Q: The target is a nucleotidyltransferase family protein from Parabacteroides.

Target sequence: MYIQQAIRKDVNRFTTICREHGIKTLYAFGSSVTDQFNPETSDIDLLVEMEDMEPMERGEKLLSLWDKLEAFFHRKVDLLTQKATTNPFLLQSINVTKLLLYDNQRKKVLI

Starting antibody Fv: VH: DVQLQESGPSLVKPSQTLSLTCSVTGDSHSSIYWSWIRKFPGNRLEYMGYVFDDEYTKYNPSLKSRISITRDTSKNQYYLDLNSVTTEDTATYYCANVSGYYWGQGTLVTVSA VL: DIVLTQSPATLSVTPGNSVSLSCRASQSIDNFLHWYQQKSHESPRLLIKYASFLLSGIPSRFRGRGRGTRFRLSINSVETEDFGMYFCQQGLNRLRTFGGGTKLEIK

A: All structures and outcomes here are computed, and none has been checked by experiment.

Q: Numbering sequentially along the heavy chain (HC) and light chain (LC), are HC S30V, D54W and Y101S with LC F53Y expected to enhance or reduce affinity?

A: They are expected to reduce it, so the starting design remains the template. HC Y101 hydrogen-bonds to target E70 and lies against K76, a span serine probably cannot cover. The variant has no reliable pose, however, so the cause is uncertain.

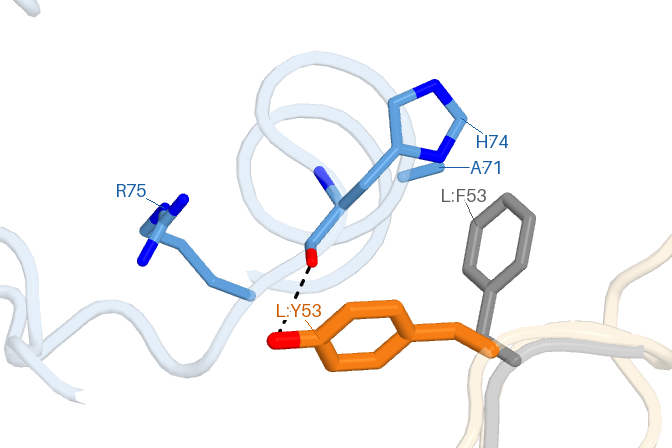
LC F53Y beside target A71, H74 and R75, with the old side chain gray, the new one orange and target residues blue. In every panel, a dashed line is a polar contact in that particular model; only those that persist from model to model count as bonds in the text.

Q: Should HC S31I with LC N31Q and F53W increase affinity?

A: Yes, an increase is expected, and this becomes the template. In CDR-L2, phenylalanine rests on target A71 and H74, whereas tryptophan spreads across E70, H74 and R75. That broader coverage may help, especially as LC Q31 only grazes target A71 and HC I31 makes no stable contact in this model.

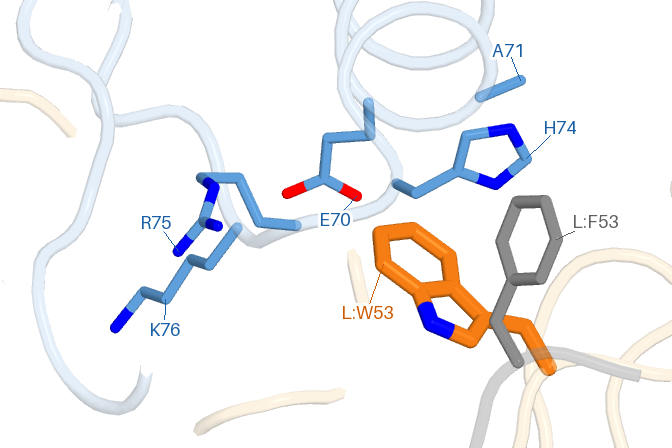
LC F53W with target E70, H74 and R75.

Q: How would you classify HC D53R and Y101V with LC R96K?

A: As strongly affinity-reducing in the prediction, with no dependable pose. In the template, HC D53 forms a salt bridge with target R58 and sits against K83, so arginine would bring positive charge to a positive patch. The variant also replaces HC Y101 and alters LC R96, the partner of target D67.

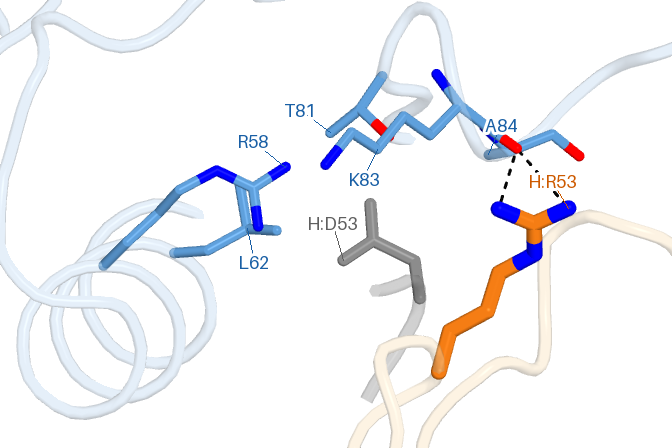
HC D53R near target R58, T81 and K83.

Q: Is the variant with HC S30T and LC R94S and R96Y predicted to bind worse?

A: No, about equally, and the template stays. HC T30 keeps serine's contacts with target D78 and L80, and LC S94 hydrogen-bonds to target E60. LC Y96 gives up the salt bridge to target D67, which is either dispensable or offset by gains such as HC E55 pairing with target K83.

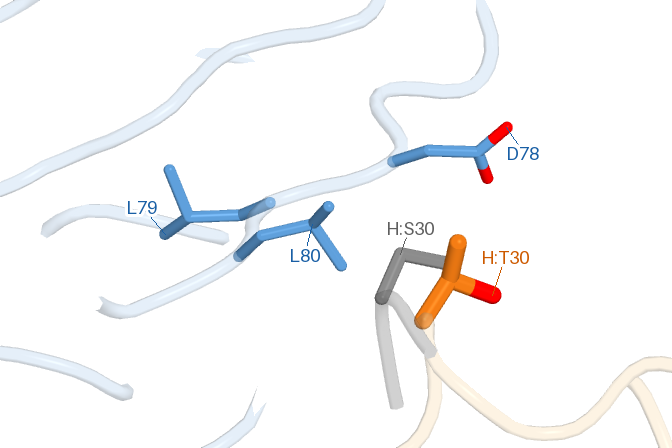
HC S30T beside target D78 and L80.

Q: Does HC Y101L with LC Y50S, G91R and R94Y improve predicted recognition?

A: No, it worsens greatly, and no trustworthy pose emerges. LC Y50 hydrogen-bonds to target D67 and E70, and HC Y101 also bonds to E70. Removing both tyrosines plausibly strips this acidic helix face of key partners, although the other substitutions may contribute.

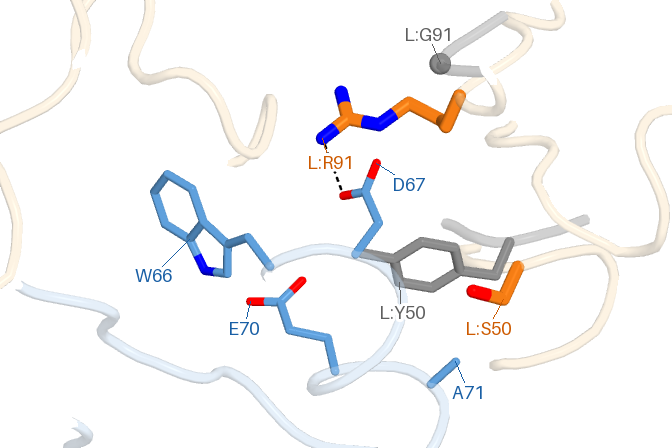
LC Y50S and G91R near target D67 and E70.

Q: After HC V98I and S99Q, does predicted binding go down?

A: No, it goes up, and both CDR-H3 substitutions join the template. Isoleucine keeps valine's hydrophobic contact with target L63. Glutamine still lies against target W66, but its longer side chain also hydrogen-bonds to D67 and E70. Those bonds may outweigh HC D53 losing its hold on target T81 and A84.

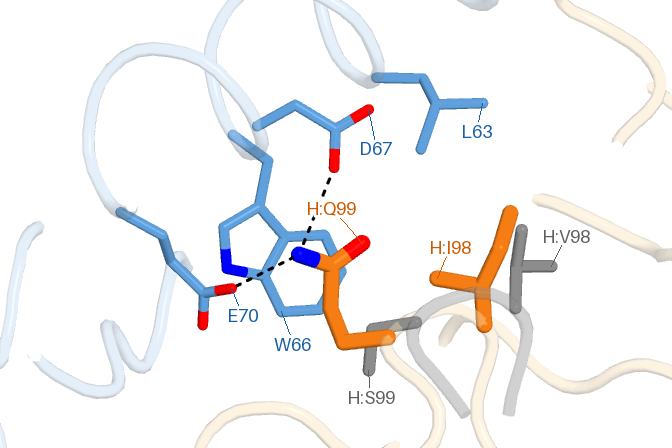
HC V98I and S99Q with target L63, W66, D67 and E70.

Q: Are HC Y33L with LC Y50W and W53D expected to be enhancing or reducing?

A: Neither, so the template is unchanged. The pose shifts, and HC L33 meets target L63 instead of W66. LC W50 loses tyrosine's hydrogen bonds but covers target H74 and R75, formerly under LC W53, while LC D53 bonds to H74. One tryptophan seems to stand in for the other.

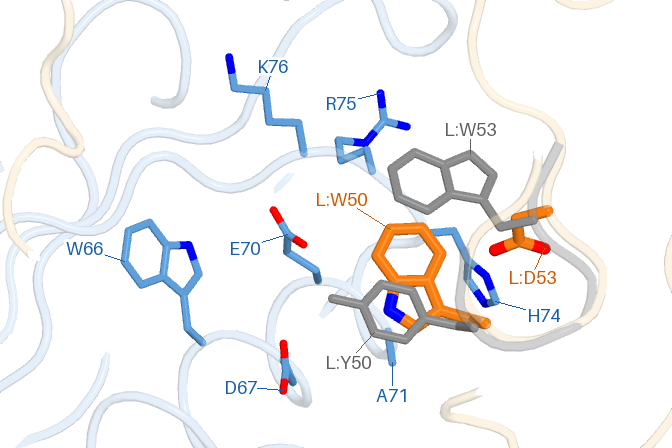
LC Y50W and W53D near target E70, H74 and R75.

Q: Is higher affinity expected from LC W53Y, G91M and R94E?

A: No, a decrease is expected. LC R94E turns a salt bridge with target E60 into two neighboring negative charges, a likely penalty. LC Y53 gains a hydrogen bond to target H74 but loses R75, and LC M91 only brushes target D67.

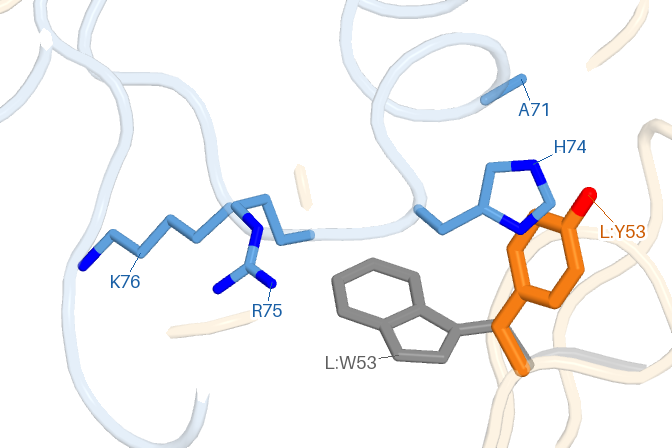
LC W53Y beside target H74 and R75.

Q: Which class fits HC S30L with Y102Q?

A: Predicted neutral, and neither is kept. HC L30 touches target D78 as serine does, while HC Q102 loses tyrosine's hydrogen bond to target K76. A new salt bridge between HC D54 and target K83 may compensate.

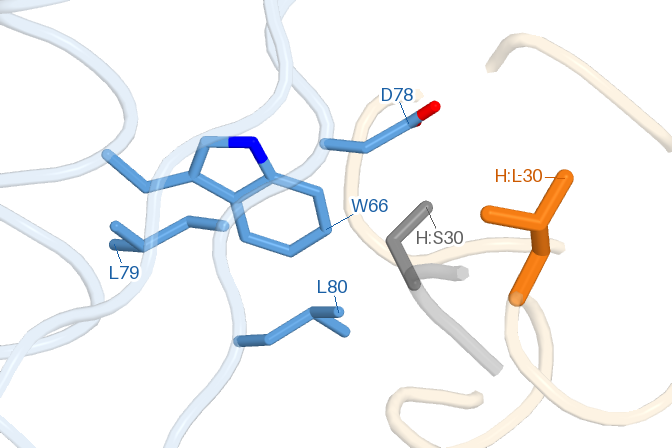
HC S30L near target D78.

Q: Will HC I32G with LC S52T, G91S and R94S bind worse in the model?

A: No, better, and all four enter the template. In CDR-L3, S91 adds a hydroxyl that bonds to target D67, and S94 replaces the salt bridge to target E60 with a hydrogen bond. HC Y56 also gains a bond to E60. Neither HC G32 nor LC T52 makes a lasting contact. Small hydrogen-bond donors appear to suit these carboxylates, but no single substitution can take the credit.

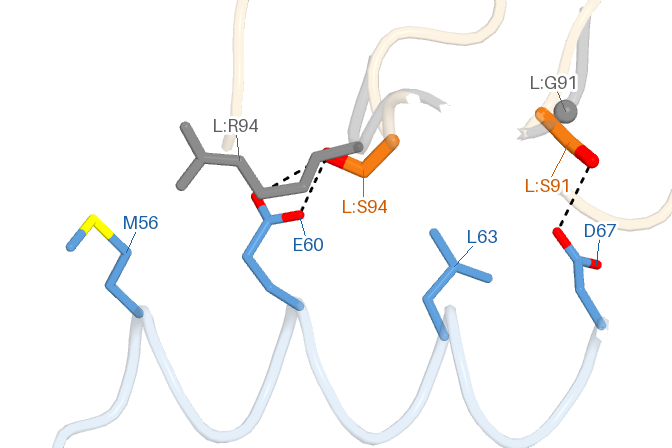
LC G91S and R94S with target D67 and E60.

Q: Do HC E55D, Y56P and Y101V with LC F32L confer better predicted recognition?

A: No, it becomes much worse. HC P56 loses the hydrogen bond to target E60, HC V101 no longer holds target E70 or K76, and LC L32 retreats from target D67 and K68. Losing three aromatic side chains probably outweighs the new salt bridge from HC D55 to target R58.

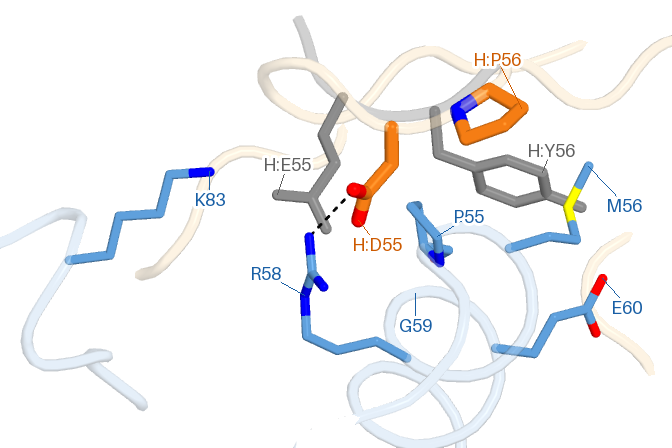
HC E55D and Y56P near target P55, M56, R58 and E60.

Q: Does predicted binding fall after HC Y33L and LC Y50I?

A: Yes, it falls. HC Y33 lies along target G59, L63 and W66, hydrogen-bonding to the backbone of the first two, while leucine keeps only W66. LC I50 retains target A71 but cannot bond to D67 or E70. HC Y33L also occurs in the neutral variant with LC W50, so context seems to matter.

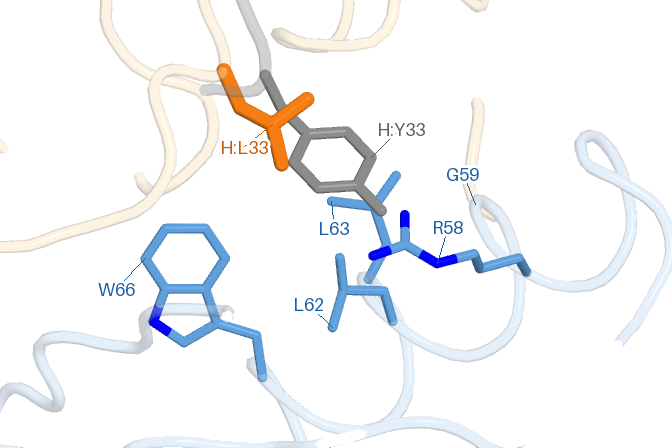
HC Y33L beside target G59, L63 and W66.

Q: Should HC I31V with LC Q31T enhance or reduce affinity?

A: Neither is expected, and the template stands. In this template, HC I31 nestles among target L62, W66, L79, L80 and T81. Valine keeps L62, W66 and L80, plus the backbone-to-backbone hydrogen bond with L79, which apparently suffices. LC T31 sheds only faint contacts.

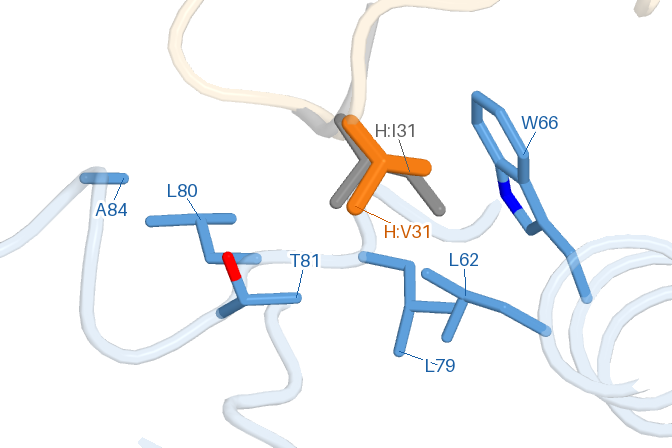
HC I31V among target L62, W66, L79 and L80.

Q: Are HC H29Y, Y33F and E55Y with LC R96N expected to raise affinity?

A: No change is expected, so none is adopted. HC F33 loses the backbone hydrogen bonds but keeps a ring on target L63 and W66. HC Y29 adds a bond to target N87, and HC Y55 rests on target P55. These gains may balance the lost salt bridges, including LC R96 with target D67.

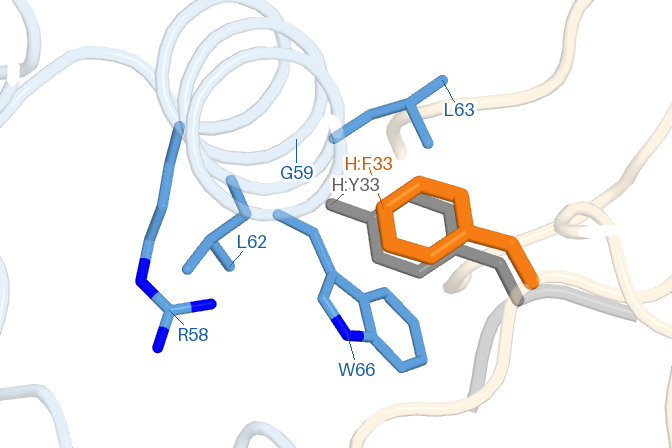
HC Y33F with target G59, L63 and W66.

Q: How do you classify HC Y33E and F52Q with LC S91R?

A: As predicted to reduce affinity sharply. HC E33 keeps only target W66, and HC Q52 bonds to the backbone of target G59 but leaves L62. Polar side chains probably cover this hydrophobic stretch poorly, and a salt bridge from LC R91 to target D67 does not rescue the variant.

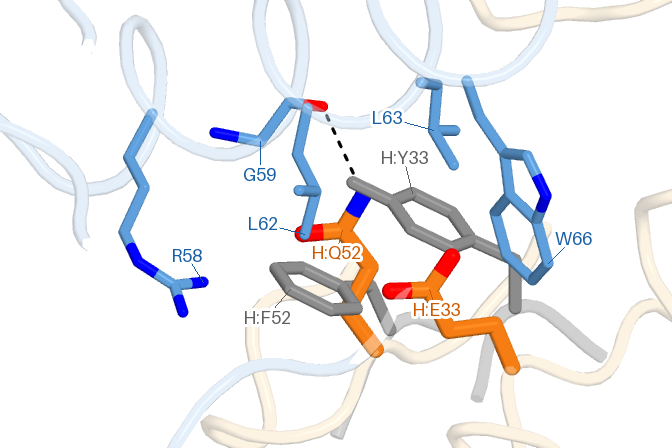
HC Y33E and F52Q near target G59, L62, L63 and W66.

Q: Is the variant with HC I98Y and Q99Y plus LC Y50N and R96H predicted to bind worse?

A: Yes, far worse. Both new tyrosines contact target L63, but target D67 loses its bonds to HC Q99 and to LC Y50, S91 and R96. Leaving that carboxylate without those partners is a plausible cause.

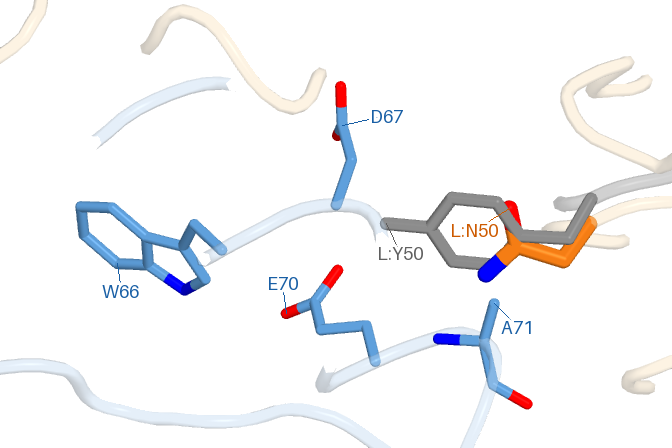
LC Y50N beside target D67, E70 and A71.

Q: Does modelled recognition improve with HC Y33Q and E55S plus LC Y50W and R96W?

A: No, it declines steeply. HC Q33 loses target G59 and L63, and HC S55 has no stable contact. LC W50 bonds to target D67 but no longer to E70, and LC W96 trades the D67 salt bridge for contact with target L63. Since LC W50 is tolerated in another combination, suspicion falls more on the other substitutions.

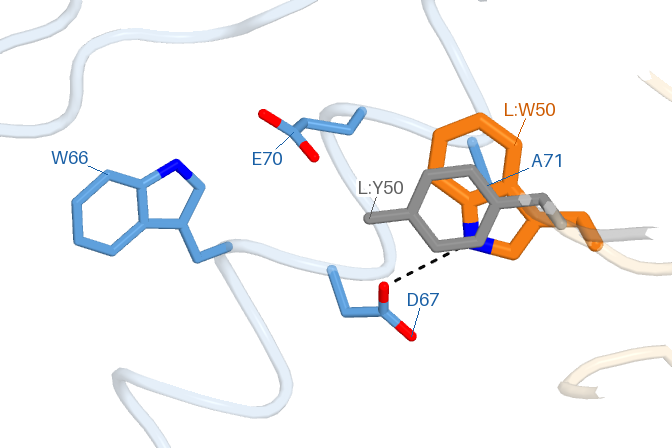
LC Y50W near target D67, E70 and A71.

Q: After HC S30A, I31A and Y101K, does predicted binding drop?

A: Yes, it drops. HC A30 loses the hydrogen bond to target D78. HC A31 keeps its backbone bond to target L79 but loses the surrounding hydrophobic packing. HC K101 gives up target E70 and places a positive charge near K76. Each could contribute.

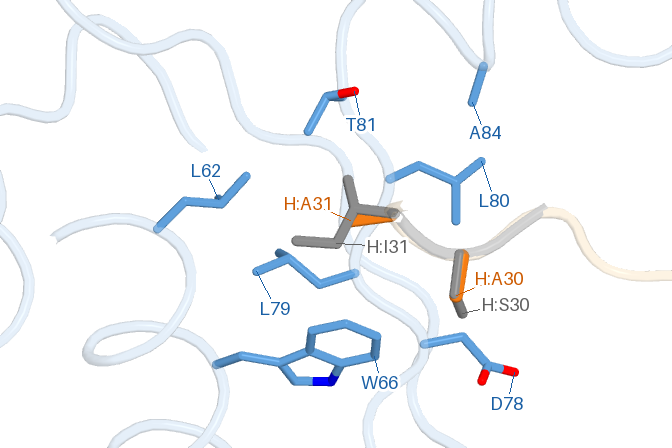
HC S30A and I31A with target L62, W66, D78, L79 and L80.

Q: Which design is best overall?

A: The last template, carrying HC S31I, I32G, V98I and S99Q with LC N31Q, S52T, F53W, G91S and R94S. It is predicted to bind far better than the start, with a confidently modelled interface.

Final sequence: VH: DVQLQESGPSLVKPSQTLSLTCSVTGDSHSIGYWSWIRKFPGNRLEYMGYVFDDEYTKYNPSLKSRISITRDTSKNQYYLDLNSVTTEDTATYYCANIQGYYWGQGTLVTVSA VL: DIVLTQSPATLSVTPGNSVSLSCRASQSIDQFLHWYQQKSHESPRLLIKYATWLLSGIPSRFRGRGRGTRFRLSINSVETEDFGMYFCQQSLNSLRTFGGGTKLEIK

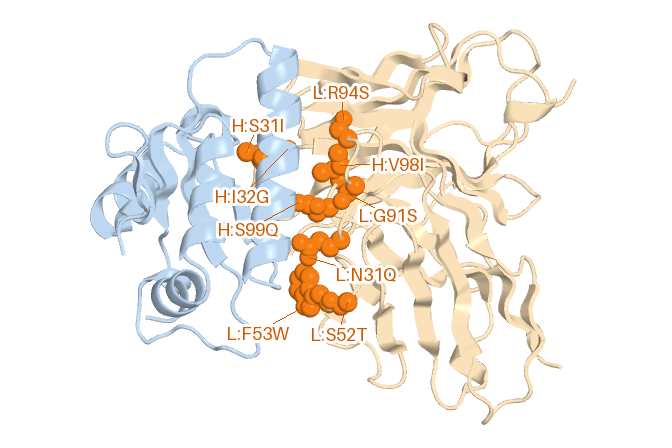
The final complex, with the target pale blue, the binder pale orange and side chains that differ from the start as orange spheres.

Q: What does this target want from a binder?

A: The predictions favor hydrophobic cover for target L62, L63, W66 and L80: isoleucine or valine at HC 31, aromatic rings at HC 33 and 52, and isoleucine at HC 98.

They also favor hydrogen-bond donors along the acidic helix face. Target E60 takes HC Y56 and LC S94, D67 takes HC Q99 and LC Y50 and S91, and E70 takes LC Y50 and HC Y101. HC K58 and LC R96 and K49 add salt bridges to those three, respectively, though some variants do without them. A broad ring at LC 53 suits target H74 and R75.

They disfavor replacing HC Y101, putting polar residues at HC 33, shrinking LC Y50, and placing like charges beside target R58, E60 or K76. Because the substitutions come in groups, these preferences remain inferences.